# Substitutions in a minibinder against a DUF2147 domain-containing protein

The target was a bacterial DUF2147 domain-containing protein.

Target sequence: MKKINFYWIFIIIISESIFASEATLLGYWLTSESIVQIKHCENELCAQIEYIFVKEGVDPKSILDSNNTNPELQSRSLIGINLFEGFKKDIDVNKSIKGGRIYSPKEGKFFKAKLSLLKNGDLKVEGCVLFICDGEEWKPLIVTINPDGSHTAVLKNATE

Starting binder sequence: DKDEVLDKIFKYLRKKFKEKYGGRNPSKKKKLERKLKELREKEDEISEDELPSSLDNLADLMVR

The two are predicted to dock like this:
Amino acid sequence: MKKINFYWIFIIIISESIFASEATLLGYWLTSESIVQIKHCENELCAQIEYIFVKEGVDPKSILDSNNTNPELQSRSLIGINLFEGFKKDIDVNKSIKGGRIYSPKEGKFFKAKLSLLKNGDLKVEGCVLFICDGEEWKPLIVTINPDGSHTAVLKNATE
Amino acid sequence: DKDEVLDKIFKYLRKKFKEKYGGRNPSKKKKLERKLKELREKEDEISEDELPSSLDNLADLMVR
């Protein structure tokens, strides 16, 4: 008497390091004066200003790119501009990320950029000249849309 | 010779700092001086030709 048992072999191949590299940077980030969304823009990474913290009675869209060294861009709102240039999708988040530029609205110009994902989940965003760098740490946010259509943003790494 | 170029650059950057802050803001002054020290410590990694062309960008980065 012959019994033929067929069993299903499920092979799950996980290539975590490749899929997780630039996806870790995607999402919303709290800066000192704004909320920025890092997302894909064609073949590059971009960082769009989504919100600017302003005093009561001021419209955030009224904050202009007035320091821009190109006069044709000085009348644009800071809301919606892209702070990143030249960061291709092929990013290894386990290393310092170089090769792109970051726009500083305060100086109205681009600087060579260095991005560093810190162990606590913050993104250190720096502009550099020669070997001298300066910048700030962006804190990751979780953004939800409330039932009334408003947005709630909370710190992703609010531990203690 | 590179030391002489750096001395002139440091004098310029300190002048820009004084123009912006008027001798006030000790925490930013301390940050500036630390960056100037770093620049001198790494001078062997910088070509002498790069220093003058980077001056305005250095001022914008270091004196803000």

All structures and binding outcomes described here were predicted computationally, and none was measured in an experiment.

## D60S

The first mutant changed Asp60, in the binder's third helix, which lay against target Glu107 and formed a salt bridge with target Lys109. Predicted affinity was severely compromised, and the starting design remained the baseline. The mutant could not be placed reliably on the target. Serine is short and uncharged, so losing the salt bridge was the likely cause.

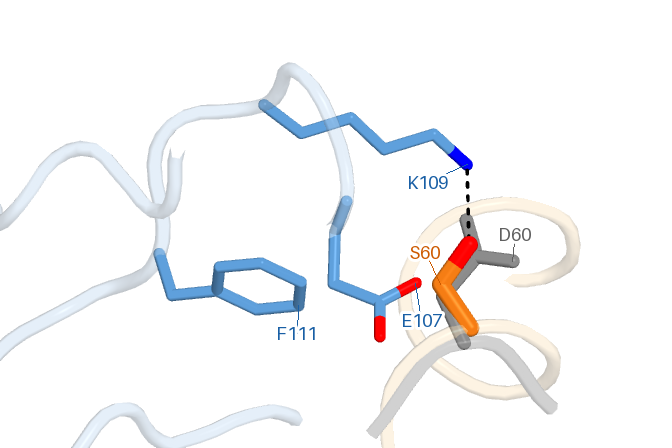
D60S near target Glu107, Lys109 and Phe111, with the old side chain in gray, the new one in orange and target residues in blue. Throughout, dashed lines are the polar contacts of just the one model drawn; a bond that most other predictions lack is treated as absent in the text.

## K31E and N57V

Binder Lys31, in the second helix, formed a salt bridge with target Asp134, while binder Asn57, in the third, hydrogen-bonded to target Lys109 and touched Val129. Together the substitutions left a much weaker predicted binder and were not kept. The binding geometry became uncertain. Glutamate could repel Asp134, and valine's side chain cannot hydrogen-bond, so either might have been responsible.

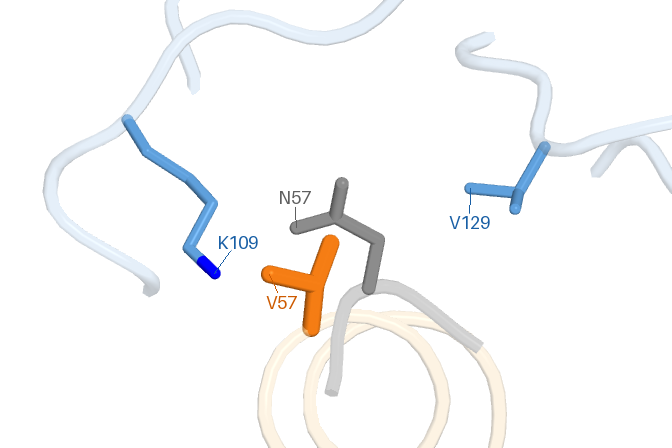
N57V beside target Lys109 and Val129, with the mutant overlaid on the baseline pose.

## L51S

Leu51, in the binder's third helix, only grazed target Leu130. With serine there, the complex was predicted to form less readily, and the baseline stood. No dependable binding mode emerged. So marginal a contact hardly explained this, although the leucine may have helped support the binder's own fold.

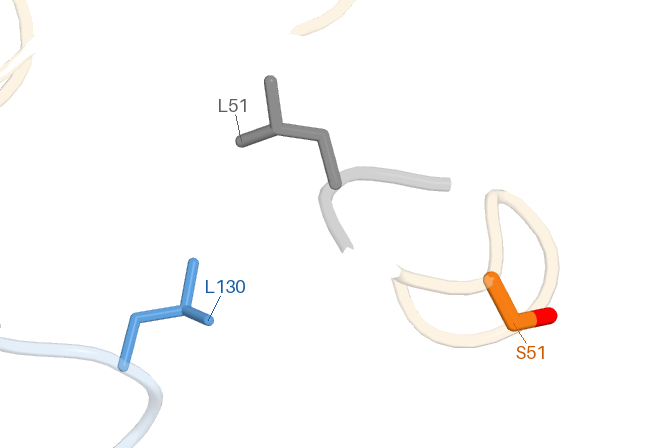
L51S near target Leu130, superimposed on the baseline pose.

## L58R

Binder Leu58, also in the third helix, rested on target Val129 and Leu130. Predicted binding went down sharply with L58R, which was discarded. The model found no convincing arrangement of the two chains. The long, charged arginine probably fitted poorly where a compact leucine had met two nonpolar side chains.

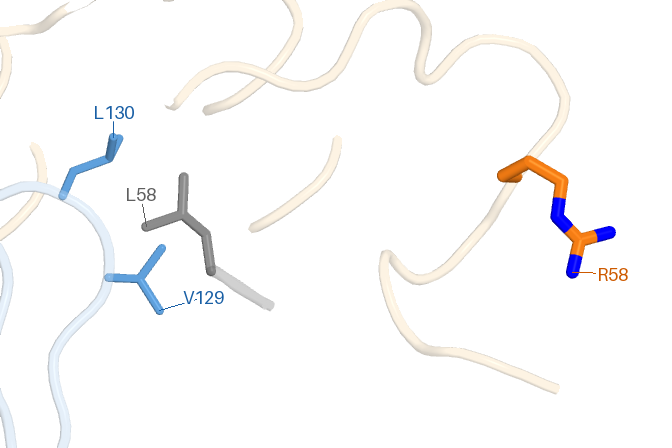
L58R beside target Val129 and Leu130, overlaid on the baseline pose.

## K35R

Lys35, in the binder's second helix, lay along target Ile132 and hydrogen-bonded to the backbone of Cys133. The arginine mutant was assessed as probably a far worse binder and was set aside. Its position on the target was unresolved. The positive charge was preserved, so the bulkier end of arginine may have been hard to accommodate against the target strand.

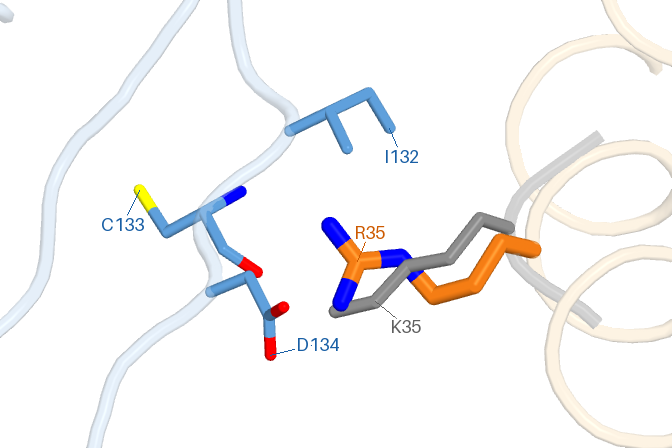
K35R near target Ile132, Cys133 and Asp134, shown on the baseline pose.

## L51T

This mutant returned to binder Leu51 and its glancing contact with target Leu130. L51T was a predicted regression from the baseline and was not retained. Like serine, threonine yielded no trustworthy complex. Both are smaller and more polar than leucine, suggesting that the binder benefited from hydrophobic bulk here, possibly for its internal packing.

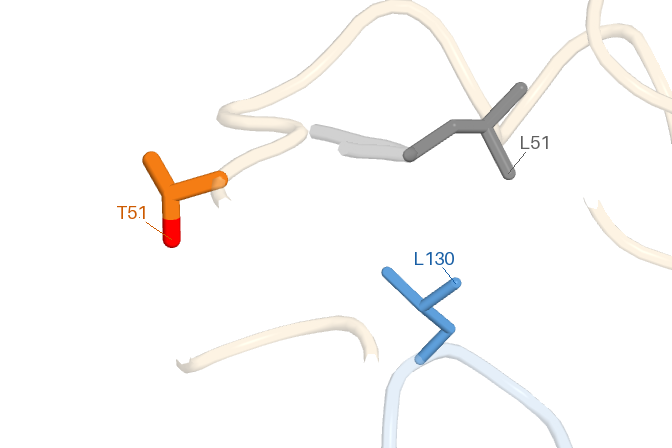
L51T near target Leu130, superimposed on the baseline pose.

## L39I and R64N

Binder Leu39, in the second helix, touched target Ile132. Arg64, at the binder's C-terminus, lay against target Glu107, formed salt bridges with Glu107 and Asp134, and hydrogen-bonded to the Asp134 backbone. Predicted affinity for the double mutant was compromised, leaving the baseline unchanged. Its contacts could not be assigned with confidence. Asparagine lacks arginine's charge and reach, a plausible cost, but the altered branching at position 39 may also have contributed.

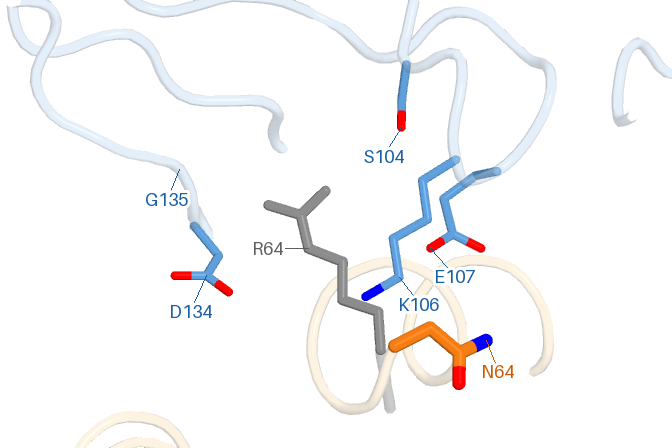
R64N among target Ser104, Lys106, Glu107, Asp134 and Gly135.

## L58M

Binder Leu58, which contacted target Val129 and Leu130, was next changed to methionine. This left the binder far weaker in prediction, and leucine was kept. No well-defined complex was obtained. Because nonpolar methionine fared as poorly as arginine, the site appeared to need leucine's branched shape as well as its hydrophobicity.

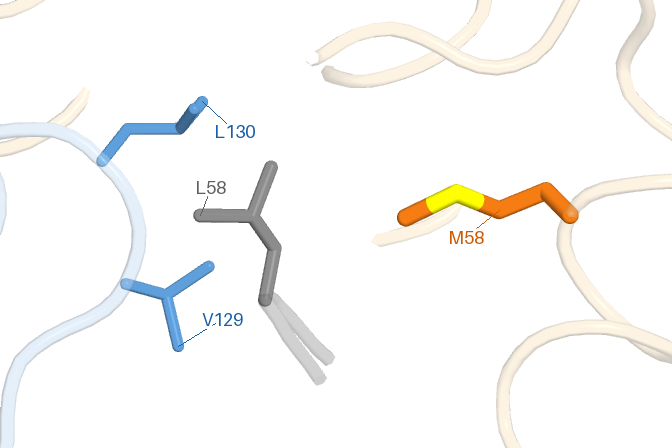
L58M beside target Val129 and Leu130, overlaid on the baseline pose.

## I46Y

Ile46, in the loop between the binder's second and third helices, contacted target Leu130 and Phe131. With I46Y, the complex was expected to form much less readily, so the baseline was retained. The mutant's placement was unreliable. A large ring bearing a hydroxyl group may have crowded the nonpolar site that received these two target residues.

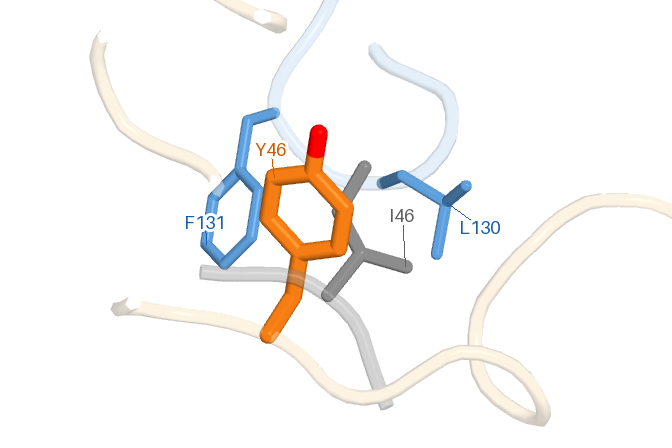
I46Y next to target Leu130 and Phe131.

## L61F

Binder Leu61, late in the third helix, lay across target Gly127, Cys128, Val129, Ile132 and Asp134. Computed binding fell steeply with L61F, and the substitution was dropped. The model did not settle on a binding mode. Leucine was closely surrounded here, and a rigid aromatic ring was probably too large for the space.

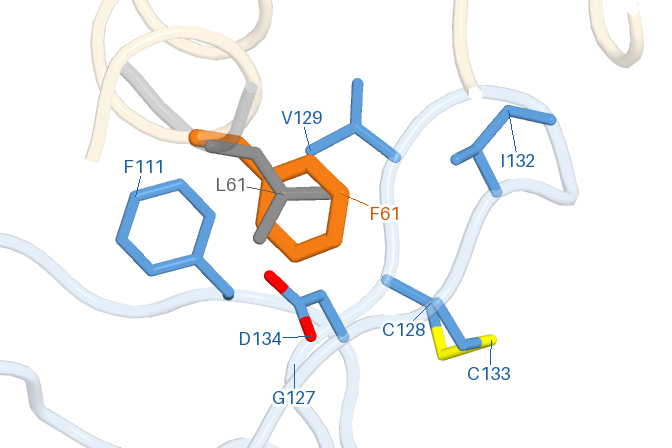
L61F among target Phe111, Gly127, Cys128, Val129, Ile132, Cys133 and Asp134.

## K35A and E38Q

Binder Lys35 and Glu38, a turn apart in the second helix, both touched target Ile132, and Lys35 also hydrogen-bonded to the Cys133 backbone. The double mutant was rated as probably a better binder and became the baseline.

Ala35 and Gln38 both still touched Ile132, although the hydrogen bond was gone. Binder Leu39 and Lys42 gained contact with target Phe131, and binder Leu61 with Cys133. Binder Glu45 lost contact with Phe131, Leu58 lost Leu130, and Arg64 lost its salt bridge to Glu107. Less bulk at position 35 and less charge beside Ile132 may have let the helix seat better. That would fit the K35R result, but neither substitution was tested alone.

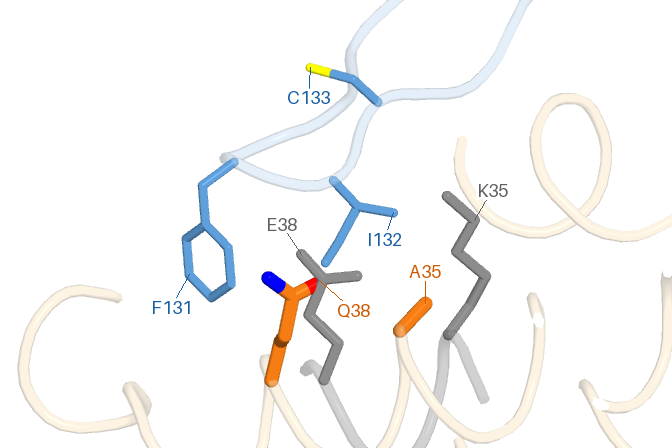
K35A and E38Q beside target Phe131, Ile132 and Cys133.

## K31S and L39I

In the new baseline, binder Lys31 paired with target Asp134, and binder Leu39 contacted target Phe131 and Ile132. The mutant was a large predicted regression, and neither substitution was carried forward. Its orientation on the target was uncertain. Serine could not maintain the salt bridge, and isoleucine, which branches nearer the backbone, may have packed differently. The two effects could not be separated.

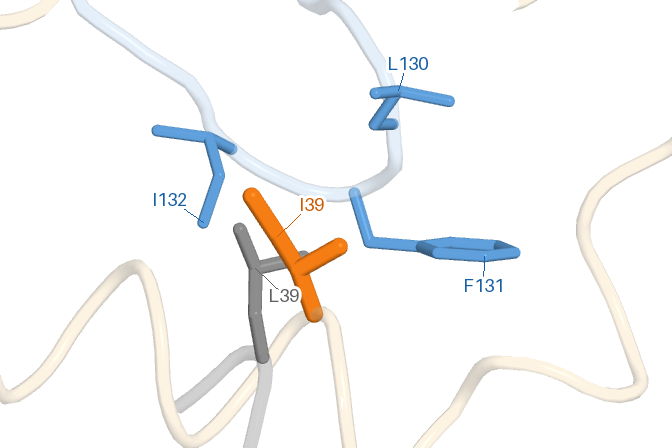
L39I near target Leu130, Phe131 and Ile132.

## S54A and N57D

In the binder's third helix, Ser54 touched target Leu130, while Asn57 hydrogen-bonded to target Lys109 and contacted Val129. Predicted affinity improved, and both substitutions joined K35A and E38Q in the baseline.

Ala54 kept the Leu130 contact. Asp57 remained against Val129 and now formed a salt bridge with Lys109, which was also paired with binder Asp60. The added charge probably suited that lysine, while alanine favors helices and offers leucine a nonpolar surface. Either or both could have produced the gain.

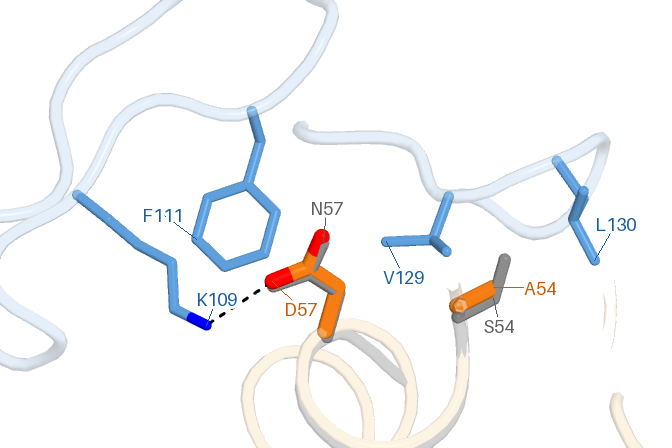
N57D and S54A near target Lys109, Phe111, Val129 and Leu130.

## L39A and D56E

Binder Leu39 lay against target Phe131 and Ile132, whereas binder Asp56, in the third helix, scarcely reached target Lys109. These substitutions left a much weaker predicted binder and were not adopted.

Ala39 kept Ile132 but lost Phe131, and Glu56 remained peripheral. Binder Glu45 regained contact with Phe131, but Ala35 and Gln38 no longer touched Ile132, and Asp60 lost its close packing with Lys109. Shortening Leu39 probably loosened the second helix's fit, although a contribution from D56E could not be excluded.

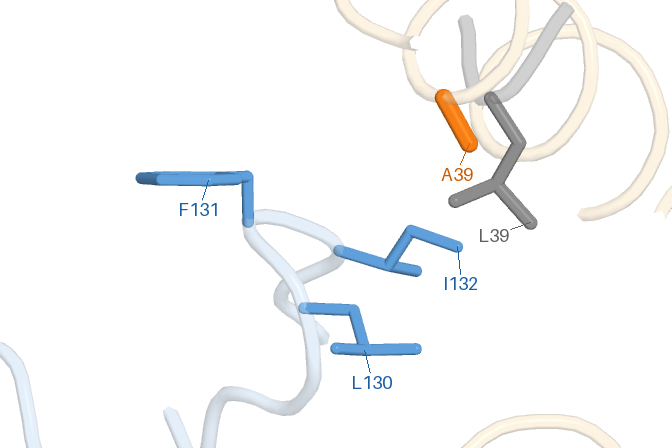
L39A near target Leu130, Phe131 and Ile132.

## K42R

Lys42, in the binder's second helix, rested on target Phe131. With K42R, the complex was predicted to form more readily, and this mutant became the baseline. Arg42 touched the same residue, and no other contact changed. Arginine's flat, charged end can lie against an aromatic ring, which may explain a gain that the contacts alone did not.

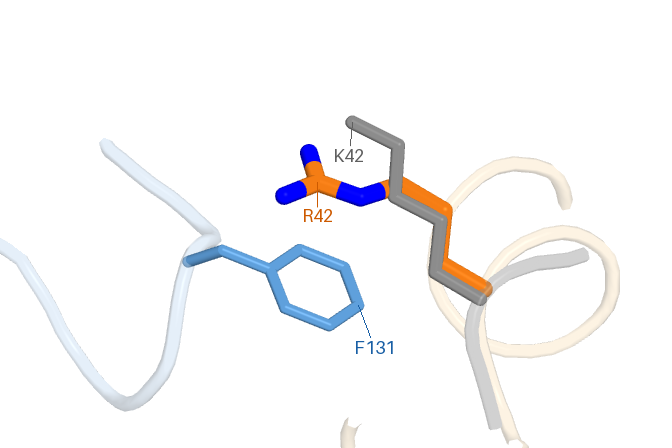
K42R beside target Phe131.

## D56Y

Binder Asp56 sat at the edge of the interface, making minimal contact with target Lys109. Predicted binding stayed about the same with D56Y, and the baseline kept its aspartate. Tyr56 was similarly remote from the target, which probably explained why so large a change in size and charge was tolerated. This also suggested that L39A had been the costlier partner of D56E.

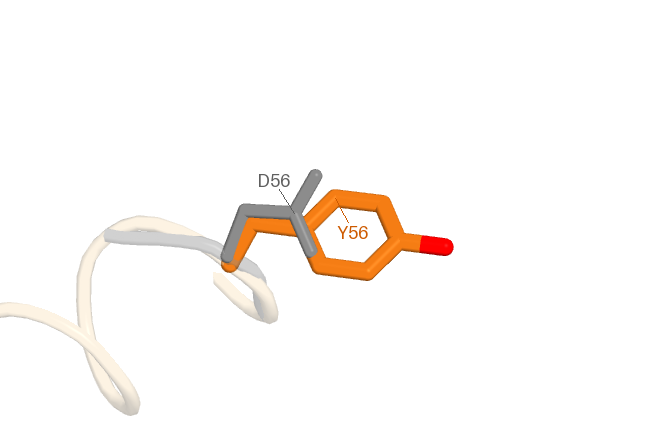
D56Y, with no target residue close enough to be drawn.

## L39I and I46V

Binder Leu39 contacted target Phe131 and Ile132, and binder Ile46 contacted target Leu130 and Phe131. The double mutant was judged probably a worse binder and did not replace the baseline. Ile39 and Val46 kept the same partners, but binder Glu50 lost contact with Leu130. Rebranching one side chain and shortening the other may have loosened the fit around Leu130 and Phe131. Every mutant containing L39I had lower predicted binding, though each carried a second substitution.

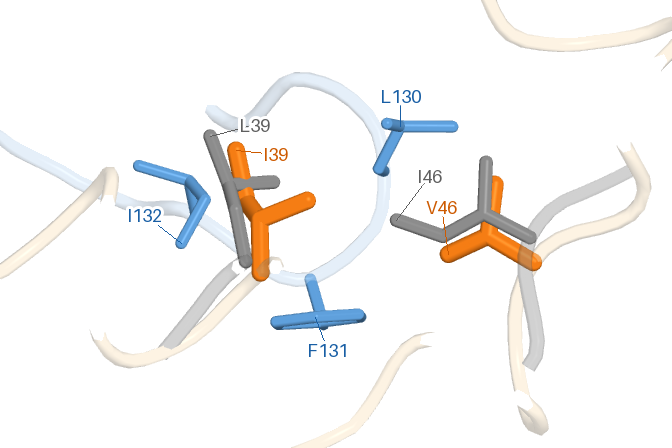
L39I and I46V around target Leu130, Phe131 and Ile132.

## Resulting design

The best design carried K35A, E38Q, K42R, S54A and N57D. It was predicted to bind far better than the starting design, with a confidently modelled interface.

Final binder sequence: DKDEVLDKIFKYLRKKFKEKYGGRNPSKKKKLERALKQLREREDEISEDELPSALDDLADLMVR

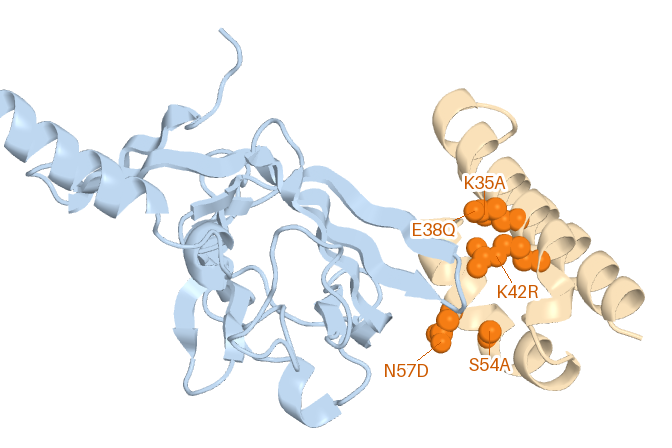
The final complex, with the target in pale blue, the binder in pale orange and side chains that differ from the start as orange spheres.

## What the predictions favored at this target

The predictions favored a close nonpolar fit around target Val129, Leu130, Phe131 and Ile132, which span two strands and the turn between them. Binder Leu39, Ile46, Leu58 and Leu61 carried much of this packing, and Met62 also touched Ile132. Medium-sized, branched side chains fared best. Aromatic rings at 46 or 61 and arginine or methionine at 58 were strongly disfavored, and changes at 39 were unfavorable in every combination tried.

Along the edge of this patch, the preferred binder residues were arginine at 42 against target Phe131, alanine at 35 with glutamine at 38 against Ile132, and alanine at 54 against Leu130, the last three supported only by double mutants. Arginine at 35 and small polar residues at 51 were disfavored, whereas peripheral position 56 tolerated tyrosine.

The predictions also favored complementary charges: binder Asp57 and Asp60 facing target Lys109, and binder Lys31 and Arg64 facing target Asp134. Only Asp60 was tested alone, but every mutant that removed the charge at 31, 60 or 64 was predicted to bind more weakly.